The target is a DUF6508 domain-containing protein from Pseudomonas.

Target sequence: MTLRPAVTSAMVSVILQYKPDIKALKEKGAQSAEWQESLDRLLYVLYGTGFITSFDWREAYKDIETQTLLPRYINKASLSEVRRLFIYHVRMDRFCTGHLEYIASSGVLDCLLDRLAKLKPV

Starting nanobody: QVQLVESGGGLVQAGGSLRLSCAASGSVSSLVFMGWYRQAPGKERELVAAIMIGLGTTYYADSVKGRFTISRDNAKNTVYLQMNSLKPEDTAVYYCAALDKDNLELYWGQGTQVTVSS

Folding the sequences together gives this model.
Amino acid sequence: MTLRPAVTSAMVSVILQYKPDIKALKEKGAQSAEWQESLDRLLYVLYGTGFITSFDWREAYKDIETQTLLPRYINKASLSEVRRLFIYHVRMDRFCTGHLEYIASSGVLDCLLDRLAKLKPV
Amino acid sequence: QVQLVESGGGLVQAGGSLRLSCAASGSVSSLVFMGWYRQAPGKERELVAAIMIGLGTTYYADSVKGRFTISRDNAKNTVYLQMNSLKPEDTAVYYCAALDKDNLELYWGQGTQVTVSS
Repeated sequence: MTLRPAVTSAMVSVILQYKPDIKALKEKGAQSAEWQESLDRLLYVLYGTGFITSFDWREAYKDIETQTLLPRYINKASLSEVRRLFIYHVRMDRFCTGHLEYIASSGVLDCLLDRLAKLKPV
Repeated sequence: QVQLVESGGGLVQAGGSLRLSCAASGSVSSLVFMGWYRQAPGKERELVAAIMIGLGTTYYADSVKGRFTISRDNAKNTVYLQMNSLKPEDTAVYYCAALDKDNLELYWGQGTQVTVSS
């Protein structure tokens, strides 16, 4: 049973429109209010496009290890793996306040977005 | 809870135009994203156009850019899809969707058929 739509170029294009904003906020050392605004909008397009759905949590969690946060892993990840990492981090933010801000300010979110930009959805 | 009602679908000749409407009702104050998806027989549902509520930023699939326009009437919680220069490949069921920020649930309408004949 699969409730999650296939990743499409339209979906990715919408998500990637936020890449410059995330990079700019990281480079300026933005405060939490600025992060929250931009990250909320990214979250809305992740769900709105169907890249993440409410039913994704069960399949993502068992295989995610701390080493998957490393740039070298992300830089070689498949489209499916990048999608699972987004799901993991979005879910972690529900349990750990500030998690998305942490991965955005640390550069992990940049790596995910950069990798997504290089992959070709089918 | 959010209810979405689509209207405006139908049969039209290639090169023609249609305007779809999607009225949102219920708990609409937390909606943050609304859009149109379509699904042709044997194909996966794909995003056609969307609008971010508040900022008004719009998004389009490459296949419809320049031909389709999404807009929103803030007072009526209604989004429109103006579809111009329609092609047979635009034939699909068109679904309205809206995202509620409080529960991150995507609500769907029942769909409206658009058929473009040559």

Every structure and outcome here comes from computation, with nothing measured at the bench.

Is predicted binding stronger or weaker for L55E/L99G/L106P? The nanobody's L55, in CDR2, rests against target R41, while in CDR3, L99 lies against target Y44 and Y47 and L106 grazes Y47 and G48. Much weaker, in the model. The mutant finds no reliable pose, so the starting design remains the template, the best design so far and the base for new swaps. Losing the leucine next to the target's tyrosines is a plausible cause, but this mutant cannot separate the three changes.

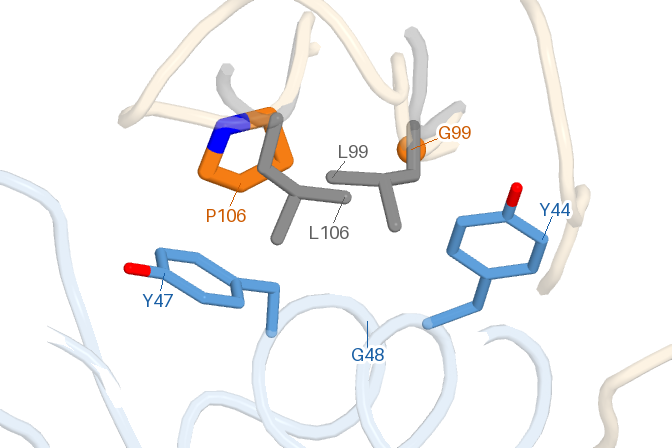
L106P and L99G laid onto the template's pose near target Y44, Y47 and G48, with old side chains gray, new ones orange and target residues blue. Dashes in these pictures mark polar contacts in a single prediction; the text goes by what most predictions agree on, which may be fewer bonds.

Does L55P alone, replacing the CDR2 leucine that touches target R41, improve recognition of the target? Yes, predicted recognition improves greatly, and this mutant becomes the template. The proline meets R41 just as the leucine did, so the contacts don't explain the gain. Proline restricts the backbone, and it may hold the loop in a shape that suits the target.

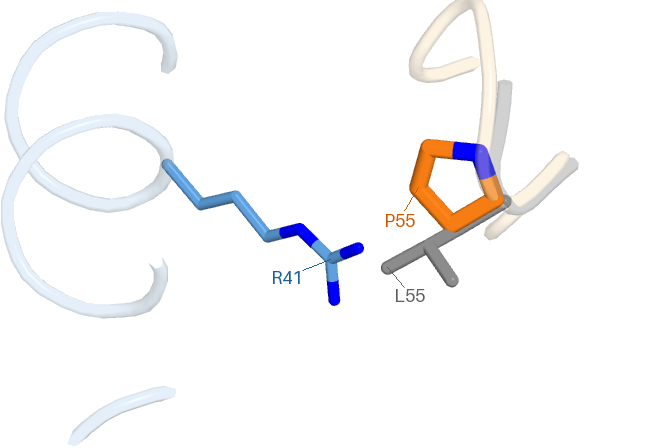
L55P beside target R41.

What is the verdict on Y59N? This CDR2 tyrosine touches target V14, Q17 and V45 and hydrogen-bonds to Y18. The swap is predicted to be detrimental. Asparagine still reaches V14 and Q17 and forms a hydrogen bond to Q17, but it gives up Y18 and V45. Elsewhere, nanobody L47 shifts from target A10 to V14, and nanobody L104 leaves target L43. The new bond probably repays only part of what the ring provided.

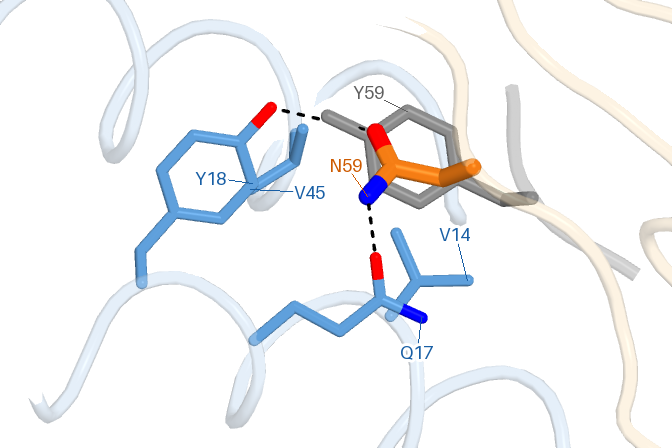
Y59N with target V14, Q17, Y18 and V45.

Stronger or weaker with F33L, which replaces a CDR1 phenylalanine lying against target V45 and G48? Binding is predicted to be much weaker, and the model cannot place the nanobody with confidence. A glycine such as G48 leaves the helix backbone exposed, and a flat ring may cover that surface better than the shorter, forked leucine.

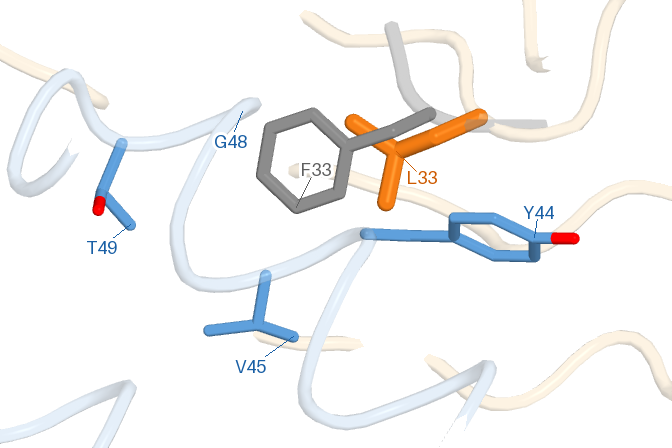
F33L with target Y44, V45, G48 and T49.

Does Y59L improve recognition? Here leucine replaces the CDR2 tyrosine that spans target V14, Q17 and V45 and bonds to Y18. No, predicted recognition worsens sharply. Leucine keeps only V14. Nanobody E105 gains contact and a hydrogen bond with target S54, but nanobody L47 and L104 lose target A10 and L43, respectively. A hydrophobic side chain alone seems insufficient here, perhaps because it offers nothing to the polar groups of Q17 and Y18.

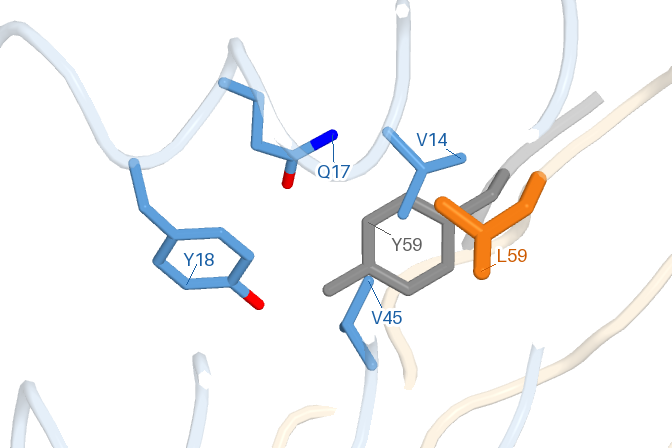
Y59L among target V14, Q17, Y18 and V45.

How should we judge L104N, a swap of the CDR3 leucine that sits against target L43 and Y47? Strongly detrimental, by prediction, with no dependable pose to inspect. The likely trouble is that asparagine's amide must shed water to enter a hydrophobic patch that offers little hydrogen bonding in return.

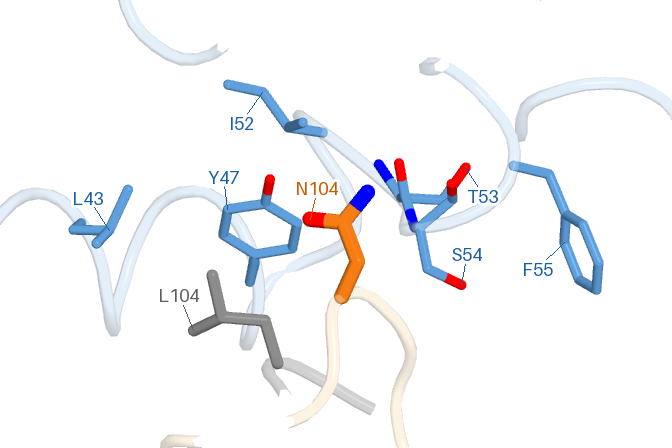
L104N laid onto the template's pose, near target residues including L43, Y47 and S54.

Is the target recognized better with L106T, where the old CDR3 leucine only brushes target Y47 and G48? No, modelled recognition worsens. Threonine keeps a faint touch on Y47 and loses G48, while nanobody E105 picks up a hydrogen bond to target S54. Such small changes explain little, though leucine may help shelter the edge of the interface or support the loop.

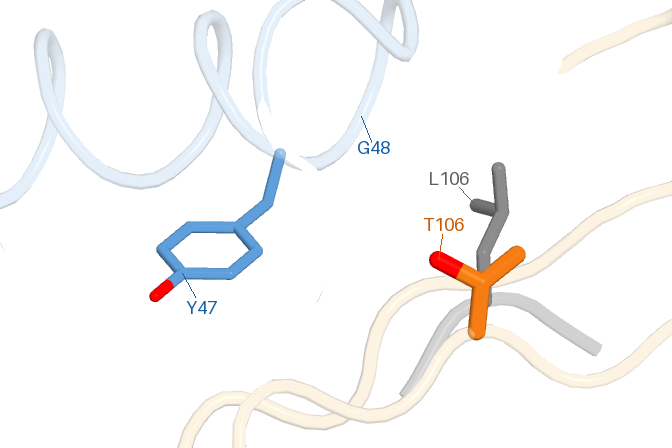
L106T beside target Y47 and G48.

What is the verdict on T57S/Y59V/L104W? In CDR2, T57 has no lasting contact, while Y59 touches target V14, Q17 and V45 and bonds to Y18. In CDR3, L104 meets target L43 and Y47. The combination is predicted to be beneficial, and all three swaps join L55P in the template.

Tryptophan covers target Y44 as well as L43 and Y47. The new serine just skims target R41, and the valine only brushes V14, Q17 and Y18. Nanobody F33, Y37 and E44 gain packing against target Y44, G48 and T8, respectively, while nanobody L47, P55 and K101 lose target A10, R41 and Y44. The broad tryptophan ring could be outweighing the lost tyrosine contacts, but no swap was tested alone, so the credit belongs to the set.

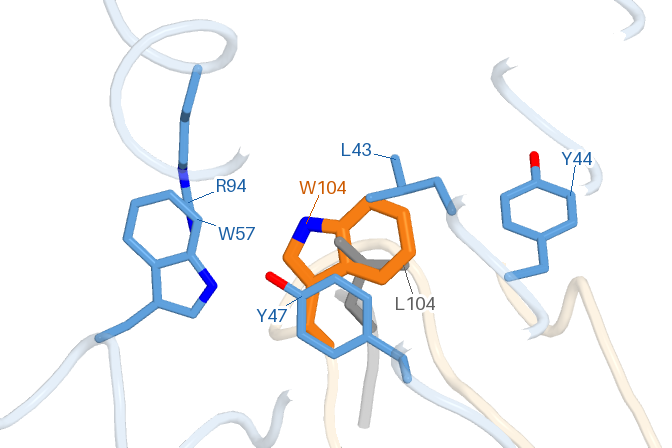
L104W with target L43, Y44, Y47, W57 and R94.

Does M52Q/S57M/V59A make binding stronger or weaker? All three sit in CDR2, where M52 nestles against target Y18, R41 and Y44, S57 skims R41, and V59 lightly meets V14, Q17 and Y18. Much weaker, the model predicts. Glutamine touches Y18 and hydrogen-bonds to it and to the R41 backbone, but loses Y44. The new methionine reaches Y18, and alanine meets V14. Nanobody W104 adds target R94, while nanobody Y37 and E44 lose their packing against target G48 and T8. The new hydrogen bonds may be a poor trade for M52's nonpolar surface, although the other swaps could share the blame.

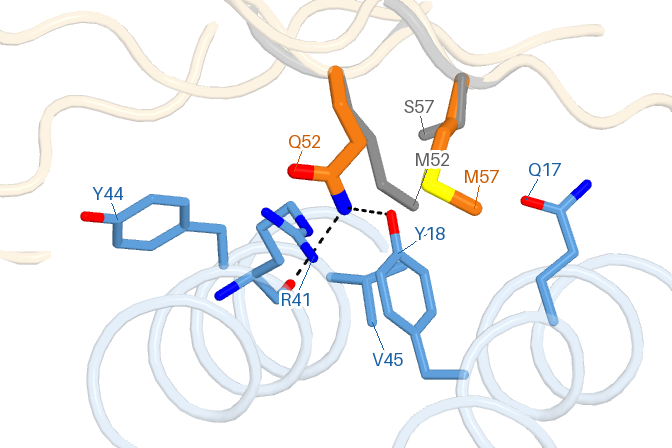
M52Q and S57M, with the template laid onto the mutant's pose, near target Q17, Y18, R41, Y44 and V45.

Does V32L, which lengthens a CDR1 side chain touching target Y44, improve recognition? No, predicted recognition worsens. Leucine still meets Y44, but nanobody F33 loses target V45 and nanobody L47 loses target V14. A new contact from W104 to target R94 and a hydrogen bond from E105 to target S54 do not compensate. The extra bulk may nudge the nanobody out of a close fit.

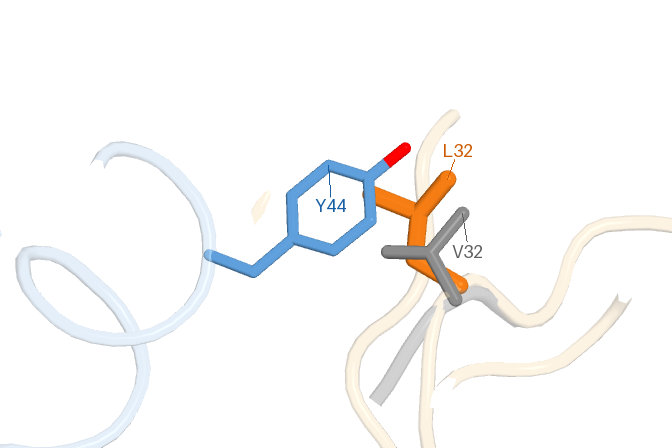
V32L next to target Y44.

What is the call on L99I/N103T/W104I? In CDR3, L99 contacts target Y44 and Y47, N103 grazes S54, and W104 covers L43, Y44 and Y47. Strongly detrimental, as computed. The new residues at 99 and 103 keep the old partners, but isoleucine at 104 holds only Y47. Nanobody F33 and L47 also lose target V45 and V14. Reduced coverage at 104 looks the likeliest cause, though it is not isolated here.

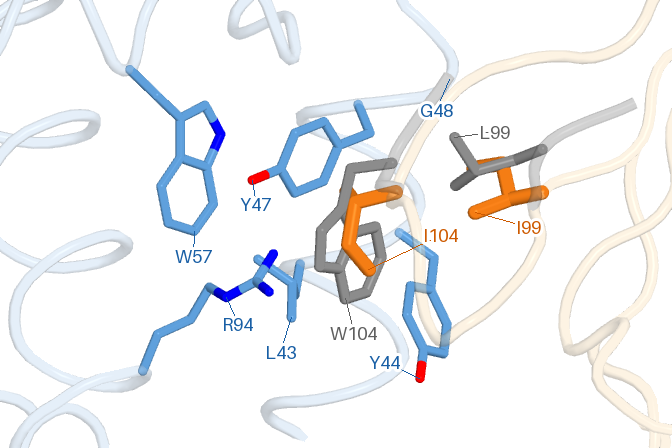
W104I and L99I with target L43, Y44, Y47, G48, W57 and R94.

Stronger or weaker for F33I/M52E/W104L? This mutant alters every CDR: F33 touches target Y44, V45 and G48, M52 touches target Y18, R41 and Y44, and W104 touches target L43, Y44 and Y47. Predicted binding is much weaker, and no convincing pose emerges. All three old side chains meet Y44, so changing them together probably dismantles much of the packing around that tyrosine.

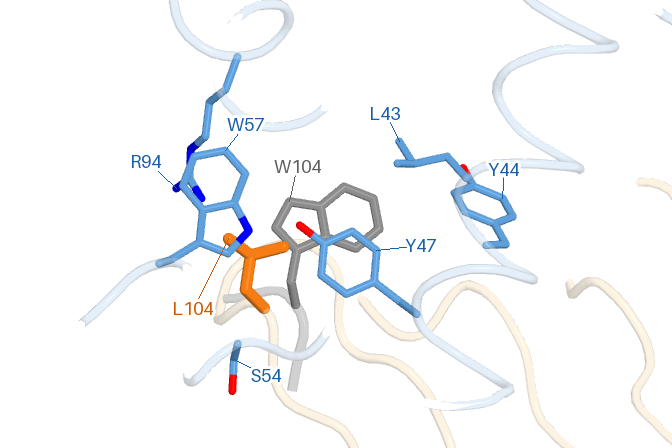
W104L laid onto the template's pose, near target residues including L43, Y44 and Y47.

Does L99G by itself improve recognition? It removes the CDR3 side chain lying against target Y44 and Y47. No, predicted recognition worsens greatly, and the nanobody's placement becomes uncertain. Glycine probably leaves a gap beside the tyrosines and loosens the loop. This also makes it a reasonable suspect in L55E/L99G/L106P, although that mutant had a different template.

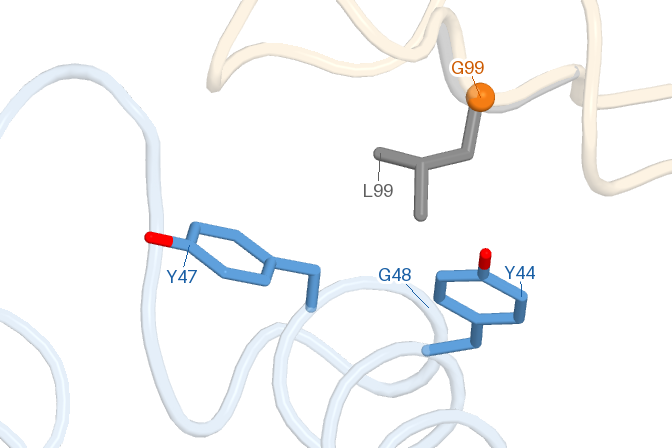
L99G laid onto the template's pose beside target Y44, Y47 and G48.

What is the verdict on D102F, at a CDR3 aspartate that makes no consistent contact with the target? About neutral in the prediction, so the template is unchanged. Phenylalanine finds no steady partner either. A large hydrophobic ring presumably adds little when it has no target surface within reach.

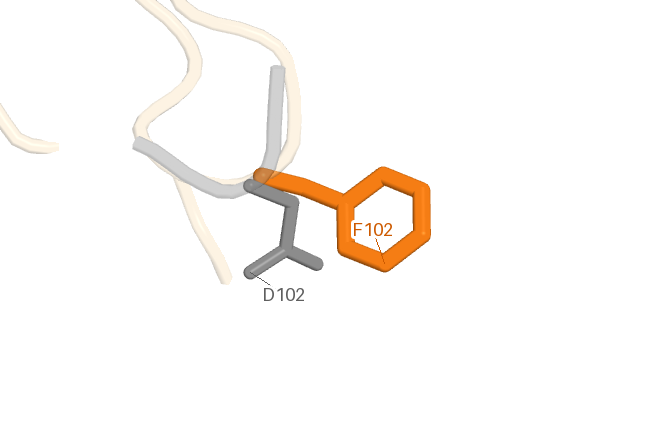
D102F, with no target residue close enough to be drawn.

Is binding stronger or weaker with F33V, which replaces the CDR1 ring lying across target Y44, V45 and G48? Much weaker, by prediction, and the model settles on no trustworthy pose. As with leucine at this position, a short, branched side chain seems unable to fill the ring's place along the helix.

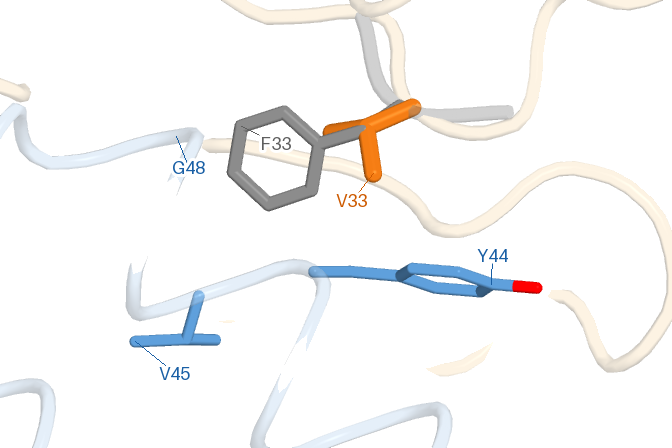
F33V with target Y44, V45 and G48.

Does F33M, replacing that same ring against target Y44, V45 and G48, improve recognition? No, predicted recognition is essentially unaffected, and the template keeps phenylalanine. Methionine holds only Y44, while nanobody E105 gains a hydrogen bond to target S54 and nanobody E44 loses target T8. An aromatic ring is apparently not essential. Methionine's long, flexible chain may adapt to a space that leucine and valine fit poorly.

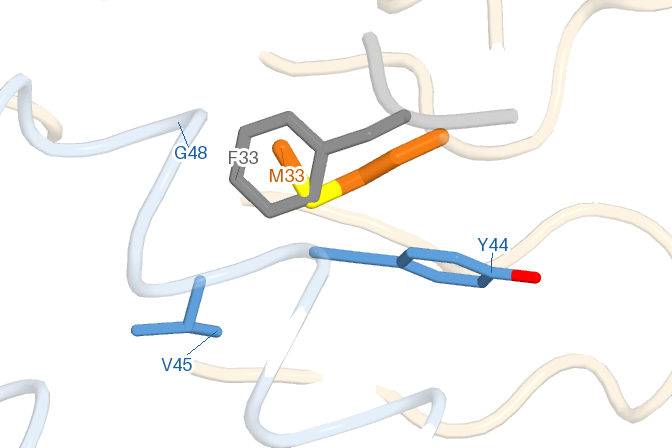
F33M with target Y44, V45 and G48.

How does M52E/W104L/E105K fare? In CDR2, M52 rests against target Y18, R41 and Y44. In CDR3, W104 covers target L43, Y44 and Y47, and E105 forms a salt bridge with target R58. The set is predicted to be strongly detrimental. Glutamate at 52 makes a salt bridge with R41 but loses Y18 and Y44, leucine keeps only Y47, and lysine has no stable partner. Nanobody E44 trades target T8 for a hydrogen bond to the A6 backbone, and nanobody V59 settles against target V14. The new charge pair probably cannot offset both the lost packing and the lost bridge to R58, though each swap's share is unknown.

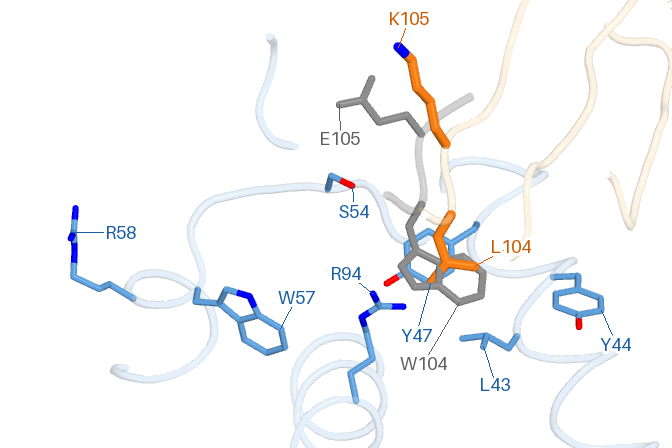
W104L and E105K near target residues including L43, Y44, Y47 and R58.

The best design overall is L55P/T57S/Y59V/L104W, which is predicted to be far better than the starting nanobody and has a confidently modelled interface.

Its sequence: QVQLVESGGGLVQAGGSLRLSCAASGSVSSLVFMGWYRQAPGKERELVAAIMIGPGSTVYADSVKGRFTISRDNAKNTVYLQMNSLKPEDTAVYYCAALDKDNWELYWGQGTQVTVSS

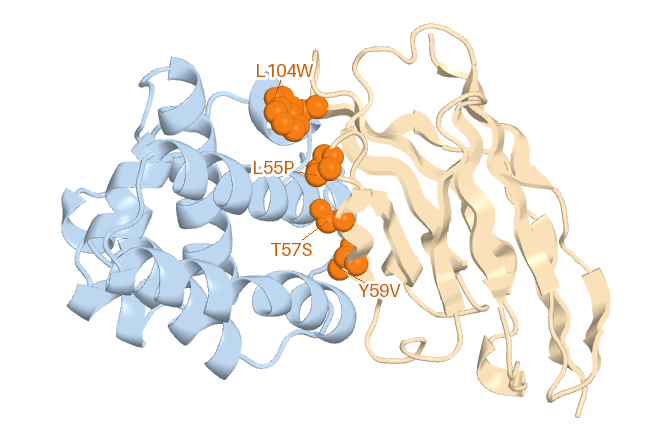
The whole final complex, with the target pale blue, the nanobody pale orange and the side chains that differ from the start as orange spheres.

The predictions favor a binder that lays well-fitted hydrophobic side chains along the target's helical stretch from R41 to G48, especially around Y44 and Y47. On the nanobody, that means valine over leucine at 32, phenylalanine or methionine at 33, and leucine at 99 and 106. Methionine at 52 and tryptophan at 104 also look favorable, though the evidence for both comes from combined swaps. Proline is strongly favored at 55, possibly for loop shape. At 59, tyrosine beats asparagine and leucine, and valine is supported only alongside T57S and L104W.

Polar contacts surround this core in the model. Nanobody Y37 hydrogen-bonds to the backbone of target G48, the backbone of nanobody Y60 to target Q17, and nanobody D62 to target S13, while nanobody E105 pairs with target R58. Framework residues E44 and L47 add packing against target T8 and V14. None of these positions was tested on its own.

The predictions argue against short, branched side chains at 33, glycine at 99, and small polar residues such as asparagine at 104 or threonine at 106. They also disfavor the combinations that put glutamine or glutamate at 52, which gain hydrogen bonds or a salt bridge while giving up hydrophobic contact with target Y44.